# Design review: an antibody Fv against an HTH cro/C1-type domain-containing protein

Target sequence: MALLITPAKAQEKLAKNLRLKRLDIDLTQKGLSERSGVPLPTLRKFEQKGTISLESFLKLLRVLGGLEDILQTLEPSQTEFSSIDDVLDAGKTPPRKRGRRQ

Starting Fv: VH: EVQLVESGAEVKKPGSSVKVSCKASGGTFGGPTYSWVRQAPGQGLEWMGRIIPLWGFTRYAQKFQGRVTITADESTSTAYMELSSLRSEDTAVYYCARWDDDSDDVDGFYWGQGTTVTVSS VL: QSALTQPASVSGSLGQSVTISCTGTSSEVKNLPGLSWYQQHPGKAPNLMIYDSTRASGVSNRFSGSKSGNTASLTISGLQAEDEADYYCSSIASNGERVFGGGTKLTVL

Backbone model:
């Protein structure tokens, strides 16, 4: 059985990791709230439950670091075609189904 | 109110180990950061490492890497620092310190009373 | 370089002001929020005085912290006899370890 990281587990891990980044620089929750512009209740909820808006999460990364790294990590590769993509490009038009049914 | 009470003074021989305890009372034990800072006679403060008991996450000063182990016991609300292969220059007062990083101000920082460890032949 | 540099001693007369410097790398001083100042009287544990630019609860407004470039400064105005103590700055070094300055003995004349 292969274990995959669920979105809920990923949220927990992100909240833990960002709290560790904050603690590694001796920054209080209030200090991070003030520097990031994320309201303190929002930050506390994020650290407790892992729930946060994308915008607020990115604001935290701007202060704690890693914003540029996550953008680069998600950047598509220059060789964007796989074998499947190369086949689709060669055809240019998806295979047509045999006519529409009534 | 948070209080940190450290174990009593110890006299040790070179080559042995010492384990100092730091019992926390008041507040939640696991979320705060617990650090160990030592001070040799007439010398400055020297950070040894820290633990966050909630996750067991530790960080050690490079100078002590391989000789120091910091642990925590949630059931007794106690942090520990063990230093092995003791030498005479390890003679110092060993402080535990706690930082409540979720405080609304900067008054969430607490120190134990210090534990004197003397290493002599 | 991870060591924070402080003068070994400073002195001032009652009622005057003194400044204790703490110089490190940009990552220790300029770029990190958590540079802190501790006061330690003989035989006692250190006390947090300043975290970043904020005074700890109960600390007199005679104590203030500031930064310029890679140097942080603790300024104590209106010197009083009880200010005679050792003072340490502390921050996070580039290797992720907490470091303390060597300490400054303040003598009140």
């Amino acid at each position: 059985m292969a274990l995959l990281i669920t979105p809920a587990k990923a949220q927990e891990k992100l909240a833990k990791n960002l709290r560790l980044k904050r603690l590694d620089i001796d920054l209080t929750q209030k200090g991070l709230s003030e520097r990031s512009g994320v309201p303190l209740p929002t930050l506390r909820k994020f650290e407790q439950k892992g729930t946060i808006s994308l915008e607020s999460f990115l604001k935290l990364l701007r202060v704690l670091g890693g914003l540029e790294d996550i953008l680069q990590t998600l950047e598509p590769s220059q060789t964007e075609f796989s074998s499947i993509d190369d086949v689709l490009d060669a055809g240019k038009t998806p295979p047509r189904k045999r006519g529409r049914r009534q | 109110e948070v209080q940190l009470v450290e174990s009593g003074a110890e006299v040790k021989k070179p080559g042995s180990s010492v384990k100092v305890s730091c019992k926390a009372s008041g507040g939640t034990f696991g979320g705060p950061t617990y650090s160990w800072v030592r001070q040799a006679p007439g010398q400055g403060l020297e950070w040894m490492g820290r633990i966050i008991p909630l996750w067991g996450f530790t960080r050690y000063a490079q100078k002590f890497q391989g000789r120091v182990t910091i642990t925590a016991d949630e059931s007794t609300s106690t942090a520990y620092m063990e230093l092995s292969s003791l030498r005479s220059e390890d003679t110092a007062v060993y402080y535990c310190a706690r930082w409540d990083d979720d405080s609304d101000d900067v008054d969430g920082f607490y120190w134990g009373q210090g534990t004197t460890v003397t290493v002599s032949s | 370089q991870s060591a924070l540099t402080q003068p070994a001693s400073v002195s001032g007369s009652l009622g005057q002001s003194v400044t204790i410097s703490c110089t490190g790398t940009s990552s220790e001083v300029k770029n990190l929020p958590g540079l802190s100042w501790y006061q330690q009287h003989p035989g006692k544990a250190p006390n947090l005085m300043i975290y970043d630019s904020t005074r700890a609860s109960g600390v007199s407004n005679r104590f203030s912290g500031s930064k310029s470039g890679n140097t942080a400064s603790l300024t104590i105005s209106g010197l009083q006899a009880e200010d005679e103590a050792d003072y340490y700055c502390s921050s996070i070094a580039s290797n992720g370890e907490r470091v303390f300055g060597g300490g400054t003995k303040l003598t009140v004349l």

The target is a bacterial HTH cro/C1-type domain-containing protein. The site runs from a helix bearing K16, R19, L20, R22, L23, D24 and I25, through a loop of D26, L27 and T28, to helical residues that include Q29, R35 and R44. It offers exposed hydrophobic side chains and an acidic pair, flanked by basic residues.

Binder residues are labeled heavy or light, and unlabeled residues belong to the target. Numbering is sequential along each chain. All structures here are modeled, so read every effect on binding as a prediction rather than a measurement. Each step is compared with the baseline, the best design up to that point.

## Heavy CDR3 and the light chain around the target loop

The first step models heavy W99S together with light D52E, and the pair appears to impair predicted binding severely. In the starting design, heavy W99 in CDR3 lies against L23, D26, L27 and T28, while light D52 in CDR2 forms a salt bridge with R35. The variant yields no reliable pose, so its contacts are unknown. Losing a broad aromatic surface is a plausible cost, but the two substitutions cannot be separated here. Neither is kept.

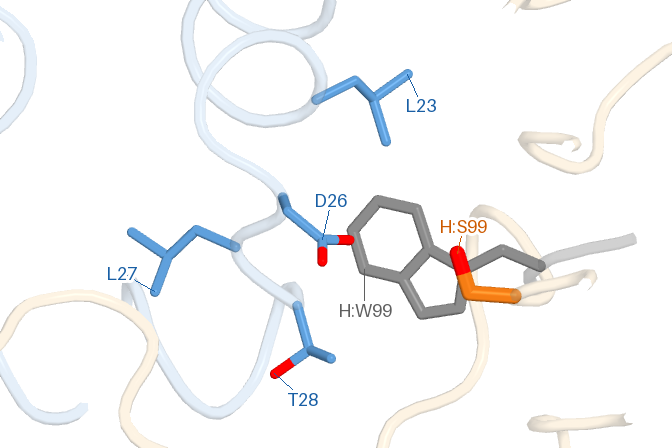
Heavy W99S beside target L23, D26, L27 and T28, with the old side chain in gray, the new one in orange and the target's residues in blue. These views use one predicted model apiece and draw its polar contacts as dashes; the text follows the consensus of the predictions, so the two can differ.

Light G96N likely makes the Fv a much tighter binder in the model. The glycine, in light CDR3, has no consistent contact with the target, whereas asparagine hydrogen-bonds to D24 and rests against D24 and I25. Heavy R50 also gains a salt bridge with D26, plus packing against D24 and a hydrogen bond to its backbone. This polar network seems to outweigh the loss of contact between heavy W99 and L23 and between light L32 and I25. The variant becomes the baseline.

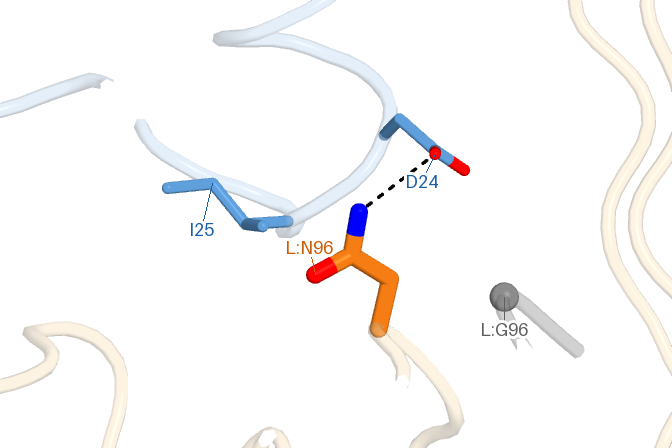
Light G96N with target D24 and I25.

With light P33F, predicted binding is essentially unaffected. The proline in light CDR1 touches L27 and R35, and phenylalanine keeps R35 while exchanging L27 for I25. One hydrophobic contact apparently substitutes for another, and the baseline keeps its proline.

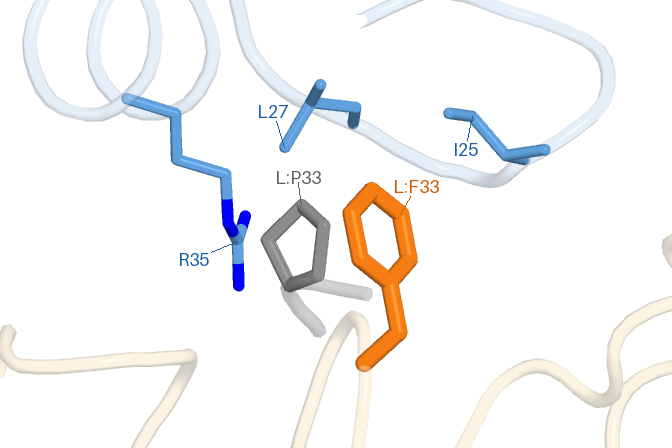
Light P33F with target I25, L27 and R35.

The binder bearing light I92E is predicted to engage the target far less tightly than the baseline does. The isoleucine in light CDR3 sits against I25 and D26. Glutamate still reaches I25 but brings a negative charge close to D26, which probably repels it. Light P33 also loses L27 and R35, although heavy W55 picks up L23. The substitution is dropped.

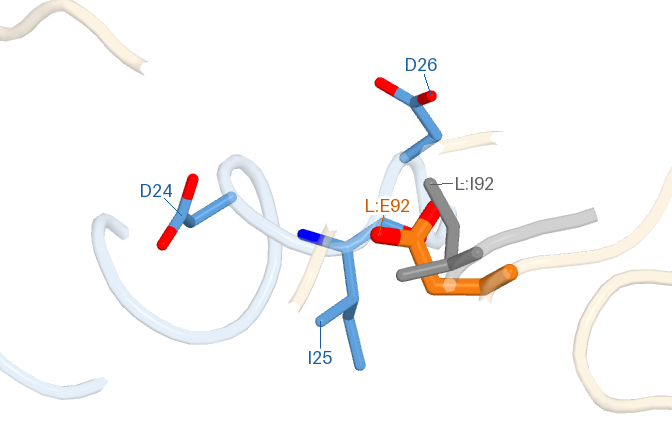
Light I92E with target D24, I25 and D26.

The takeaway for heavy W99G is that computed binding deteriorates. Tryptophan covers D26, L27 and T28, while glycine makes no lasting contact, and light P33 again parts from L27 and R35. The large ring probably both covers the target loop and steadies its neighbors. The tryptophan stays.

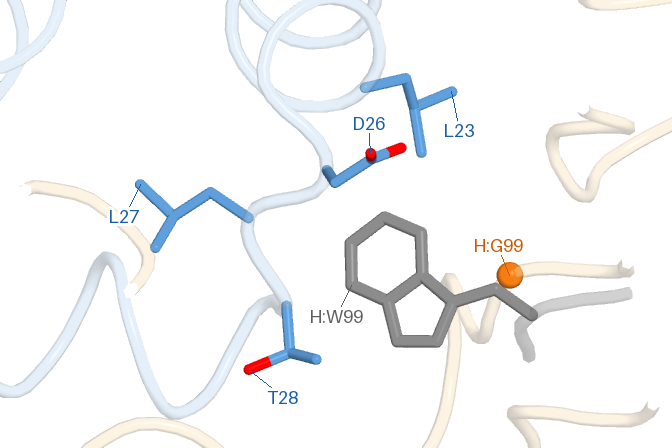
Heavy W99G with target L23, D26, L27 and T28.

Modeled next is light I92K, which appears to weaken predicted binding. Lysine forms a salt bridge with D26 but gives up the isoleucine's contact with I25. Elsewhere the heavy chain gains contacts with R19, L23 and Q29, yet heavy T33 leaves L23, and heavy R50 loses its packing and backbone hydrogen bond at D24. Since both charges fare worse than isoleucine, nonpolar fit seems to matter more here than charge pairing. The baseline is unchanged.

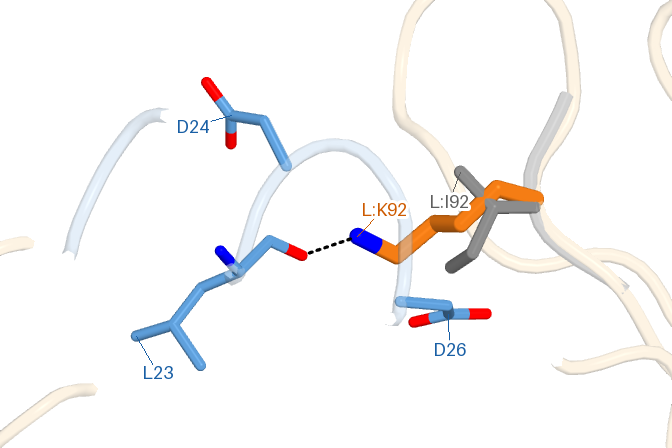
Light I92K with target L23, D24 and D26, the old binder laid onto the new pose.

## The helix face and the acidic pair

Heavy T33I is expected to make the Fv a much looser binder than the baseline. Both threonine and isoleucine at this CDR1 position touch L23, and the only contact lost is between heavy F57 and D24. The contacts do not explain so large an effect. Threonine is retained.

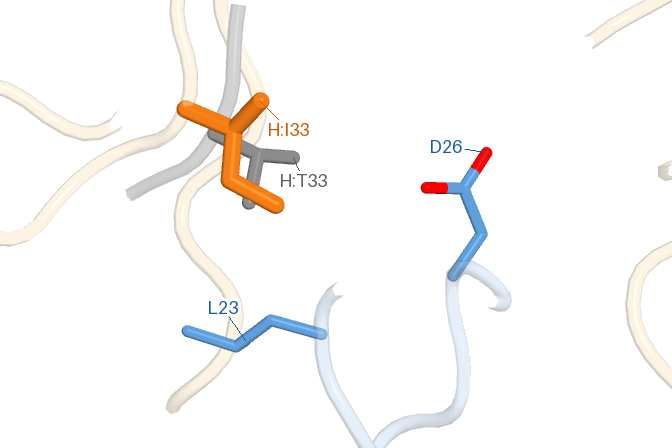
Heavy T33I with target L23 and D26.

As for heavy I52A, modeled binding is about the same. Shortening this CDR2 side chain removes its contact with L23 and leaves it just grazing L20. Heavy W55 now reaches L23, which may compensate. Heavy D101 trades its salt bridge with R22 for a backbone hydrogen bond and is no longer near E47, while light P33 loses L27. The substitution is not carried forward.

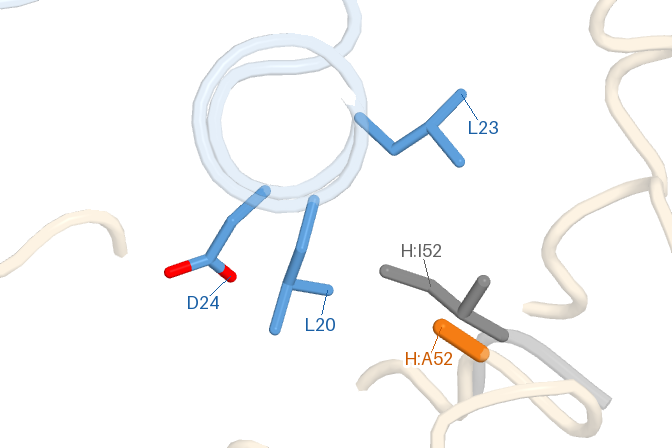
Heavy I52A with target L20, L23 and D24.

The binder bearing heavy W55D is computed to hold the target about as tightly as the baseline does. The tryptophan in CDR2 spans K16, R19 and L20, whereas aspartate touches only L20, and heavy G31 gains a backbone hydrogen bond to R19. That bond, and perhaps a negative charge near a basic stretch of helix, may offset the lost packing. The baseline stands.

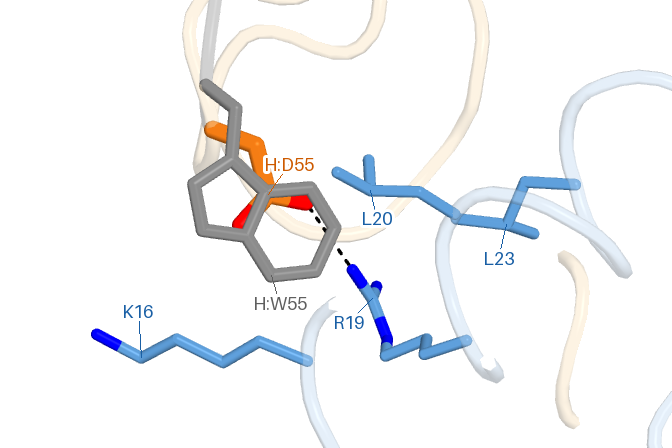
Heavy W55D with target K16, R19, L20 and L23.

For light R98K, the takeaway is that predicted binding holds steady. Either side chain at this CDR3 position forms a salt bridge with D26, and the variant adds a hydrogen bond from light Y51 to the T28 backbone. Either form of positive charge seems to serve, and arginine remains.

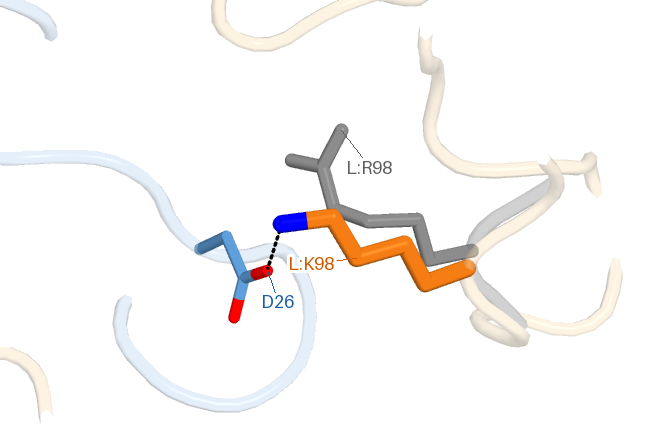
Light R98K with target D26.

This step models heavy W55F, which appears to enhance predicted binding. Phenylalanine preserves the contacts with K16, R19 and L20 and adds L23. Given that aspartate roughly matches tryptophan here, the benefit probably comes from how the smaller ring fits the helix rather than from bulk. This variant is the new baseline.

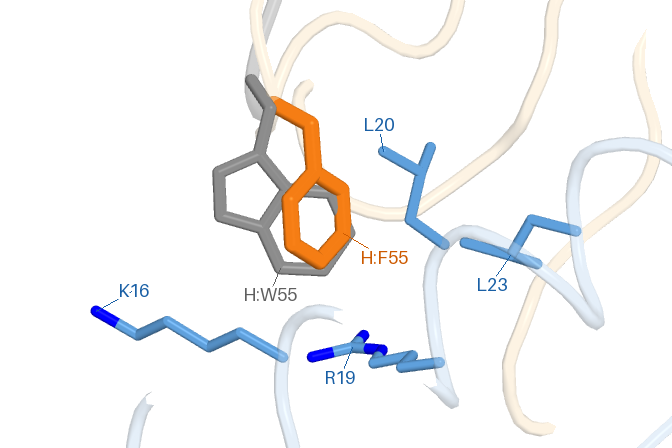
Heavy W55F with target K16, R19, L20 and L23.

Heavy R50P combined with light G34H likely gives a far looser binder in the model. In the baseline, heavy R50 in CDR2 forms salt bridges with D24 and D26 and hydrogen-bonds to the D24 backbone, while light G34 in CDR1 only brushes R35. The variant cannot be placed on the target with confidence. Proline cannot supply the arginine's charge and histidine might crowd its surroundings, but neither effect is isolated. Both are set aside.

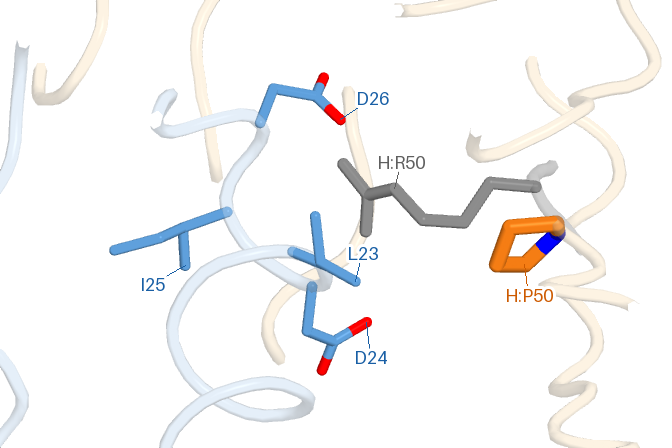
Heavy R50P with target L23, D24, I25 and D26.

## Heavy CDR2 and CDR3 where helix meets loop

With heavy L54V and heavy D101L together, predicted binding improves. Heavy position 54 in CDR2 makes only glancing contact with R19, before and after. Heavy D101 in CDR3 touches L23 and forms salt bridges with R19 and R22, but lies near the like-charged E47. Leucine instead nestles against L23, D26, L27 and T28, with backbone hydrogen bonds to R22 and Q29, and heavy D102 takes over both salt bridges. Heavy I52 gains D24, while heavy W99 loses T28 and light P33 loses L27 and R35.

The contacts suggest a benefit from added packing with the charge pairing preserved, though the result belongs to the two substitutions jointly. Both enter the baseline.

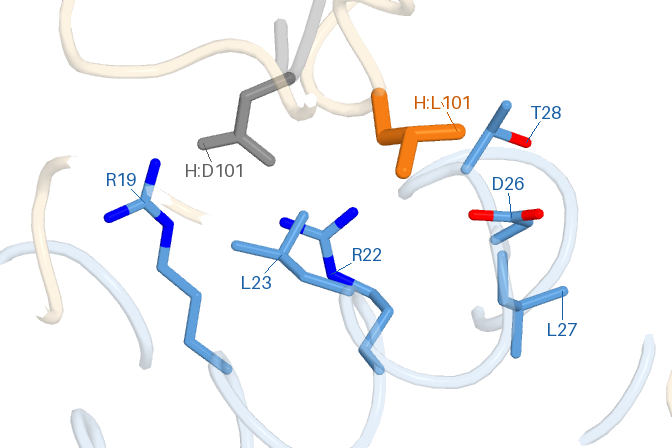
Heavy D101L with target R19, R22, L23, D26, L27 and T28.

The binder bearing heavy R59P is expected to engage the target less tightly than the baseline does. The arginine in CDR2 lies along D24 and forms a salt bridge with it. Proline scarcely reaches that residue, and heavy R50 stops packing against it too. Taking a positive partner from D24 is the likely cost, so arginine is kept.

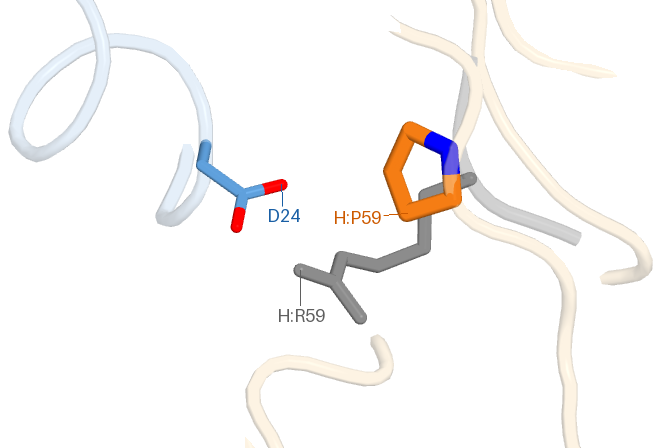
Heavy R59P with target D24.

The takeaway for heavy L101G with light I92L is that modeled binding deteriorates. Glycine keeps the backbone hydrogen bonds to R22 and Q29 but loses all the packing of heavy L101, and light L92 holds I25 without D26. Heavy W99 regains L27 and T28, but heavy T33 loses L23, and heavy R50 and heavy I52 no longer press against D24. Thinner packing plausibly explains the decline, though each substitution's share is unknown. Neither is adopted.

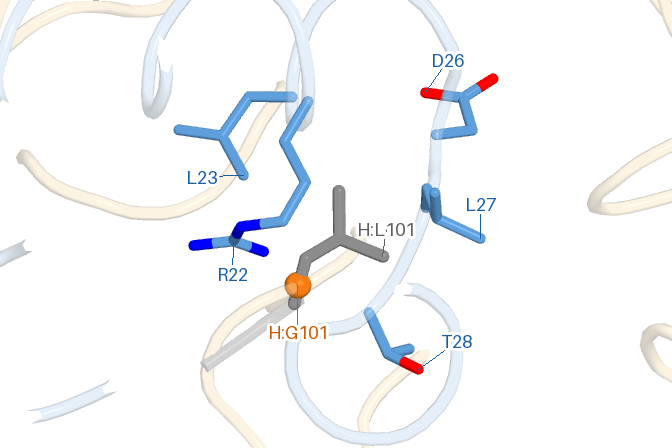
Heavy L101G with target R22, L23, D26, L27 and T28.

## The interface as a whole

The best design carries light G96N, heavy L54V, heavy W55F and heavy D101L. It is predicted to bind far better than the start, and its interface is modeled with confidence.

Final Fv: VH: EVQLVESGAEVKKPGSSVKVSCKASGGTFGGPTYSWVRQAPGQGLEWMGRIIPVFGFTRYAQKFQGRVTITADESTSTAYMELSSLRSEDTAVYYCARWDLDSDDVDGFYWGQGTTVTVSS VL: QSALTQPASVSGSLGQSVTISCTGTSSEVKNLPGLSWYQQHPGKAPNLMIYDSTRASGVSNRFSGSKSGNTASLTISGLQAEDEADYYCSSIASNNERVFGGGTKLTVL

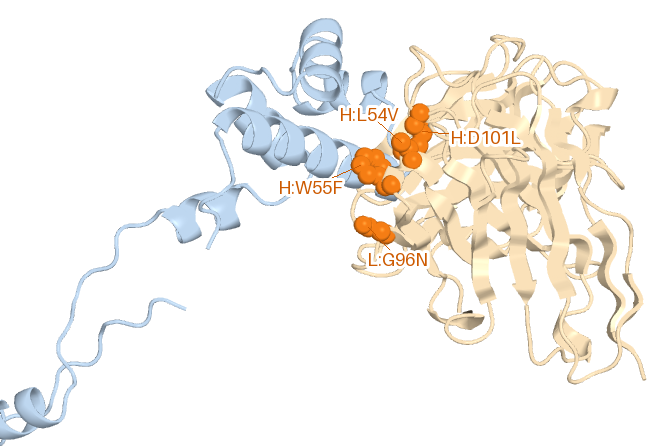
The whole final complex, with the target in pale blue, the binder in pale orange and the side chains that differ from the start as orange spheres.

The predictions favor a binder that surrounds D24 and D26 with positive charges and hydrogen-bonding groups: heavy R50, heavy R59, light N96, and arginine or lysine at light 98. Beside this network they favor well-fitted nonpolar side chains, with heavy F55 on the helix, light I92 at I25, and heavy W99 and heavy L101 over the loop, the leucine having been introduced alongside heavy V54. In the final model, acidic side chains meet the basic flanks: heavy D102 at R19 and R22, heavy D104 at R44, and light D52 at R35.

Phenylalanine at light 33 and alanine at heavy 52 appear tolerated but bring no gain. The predictions disfavor either charge at light 92, especially a negative one, as well as isoleucine in place of heavy T33, removal of the heavy W99 ring, and designs that replace an arginine facing D24 with proline.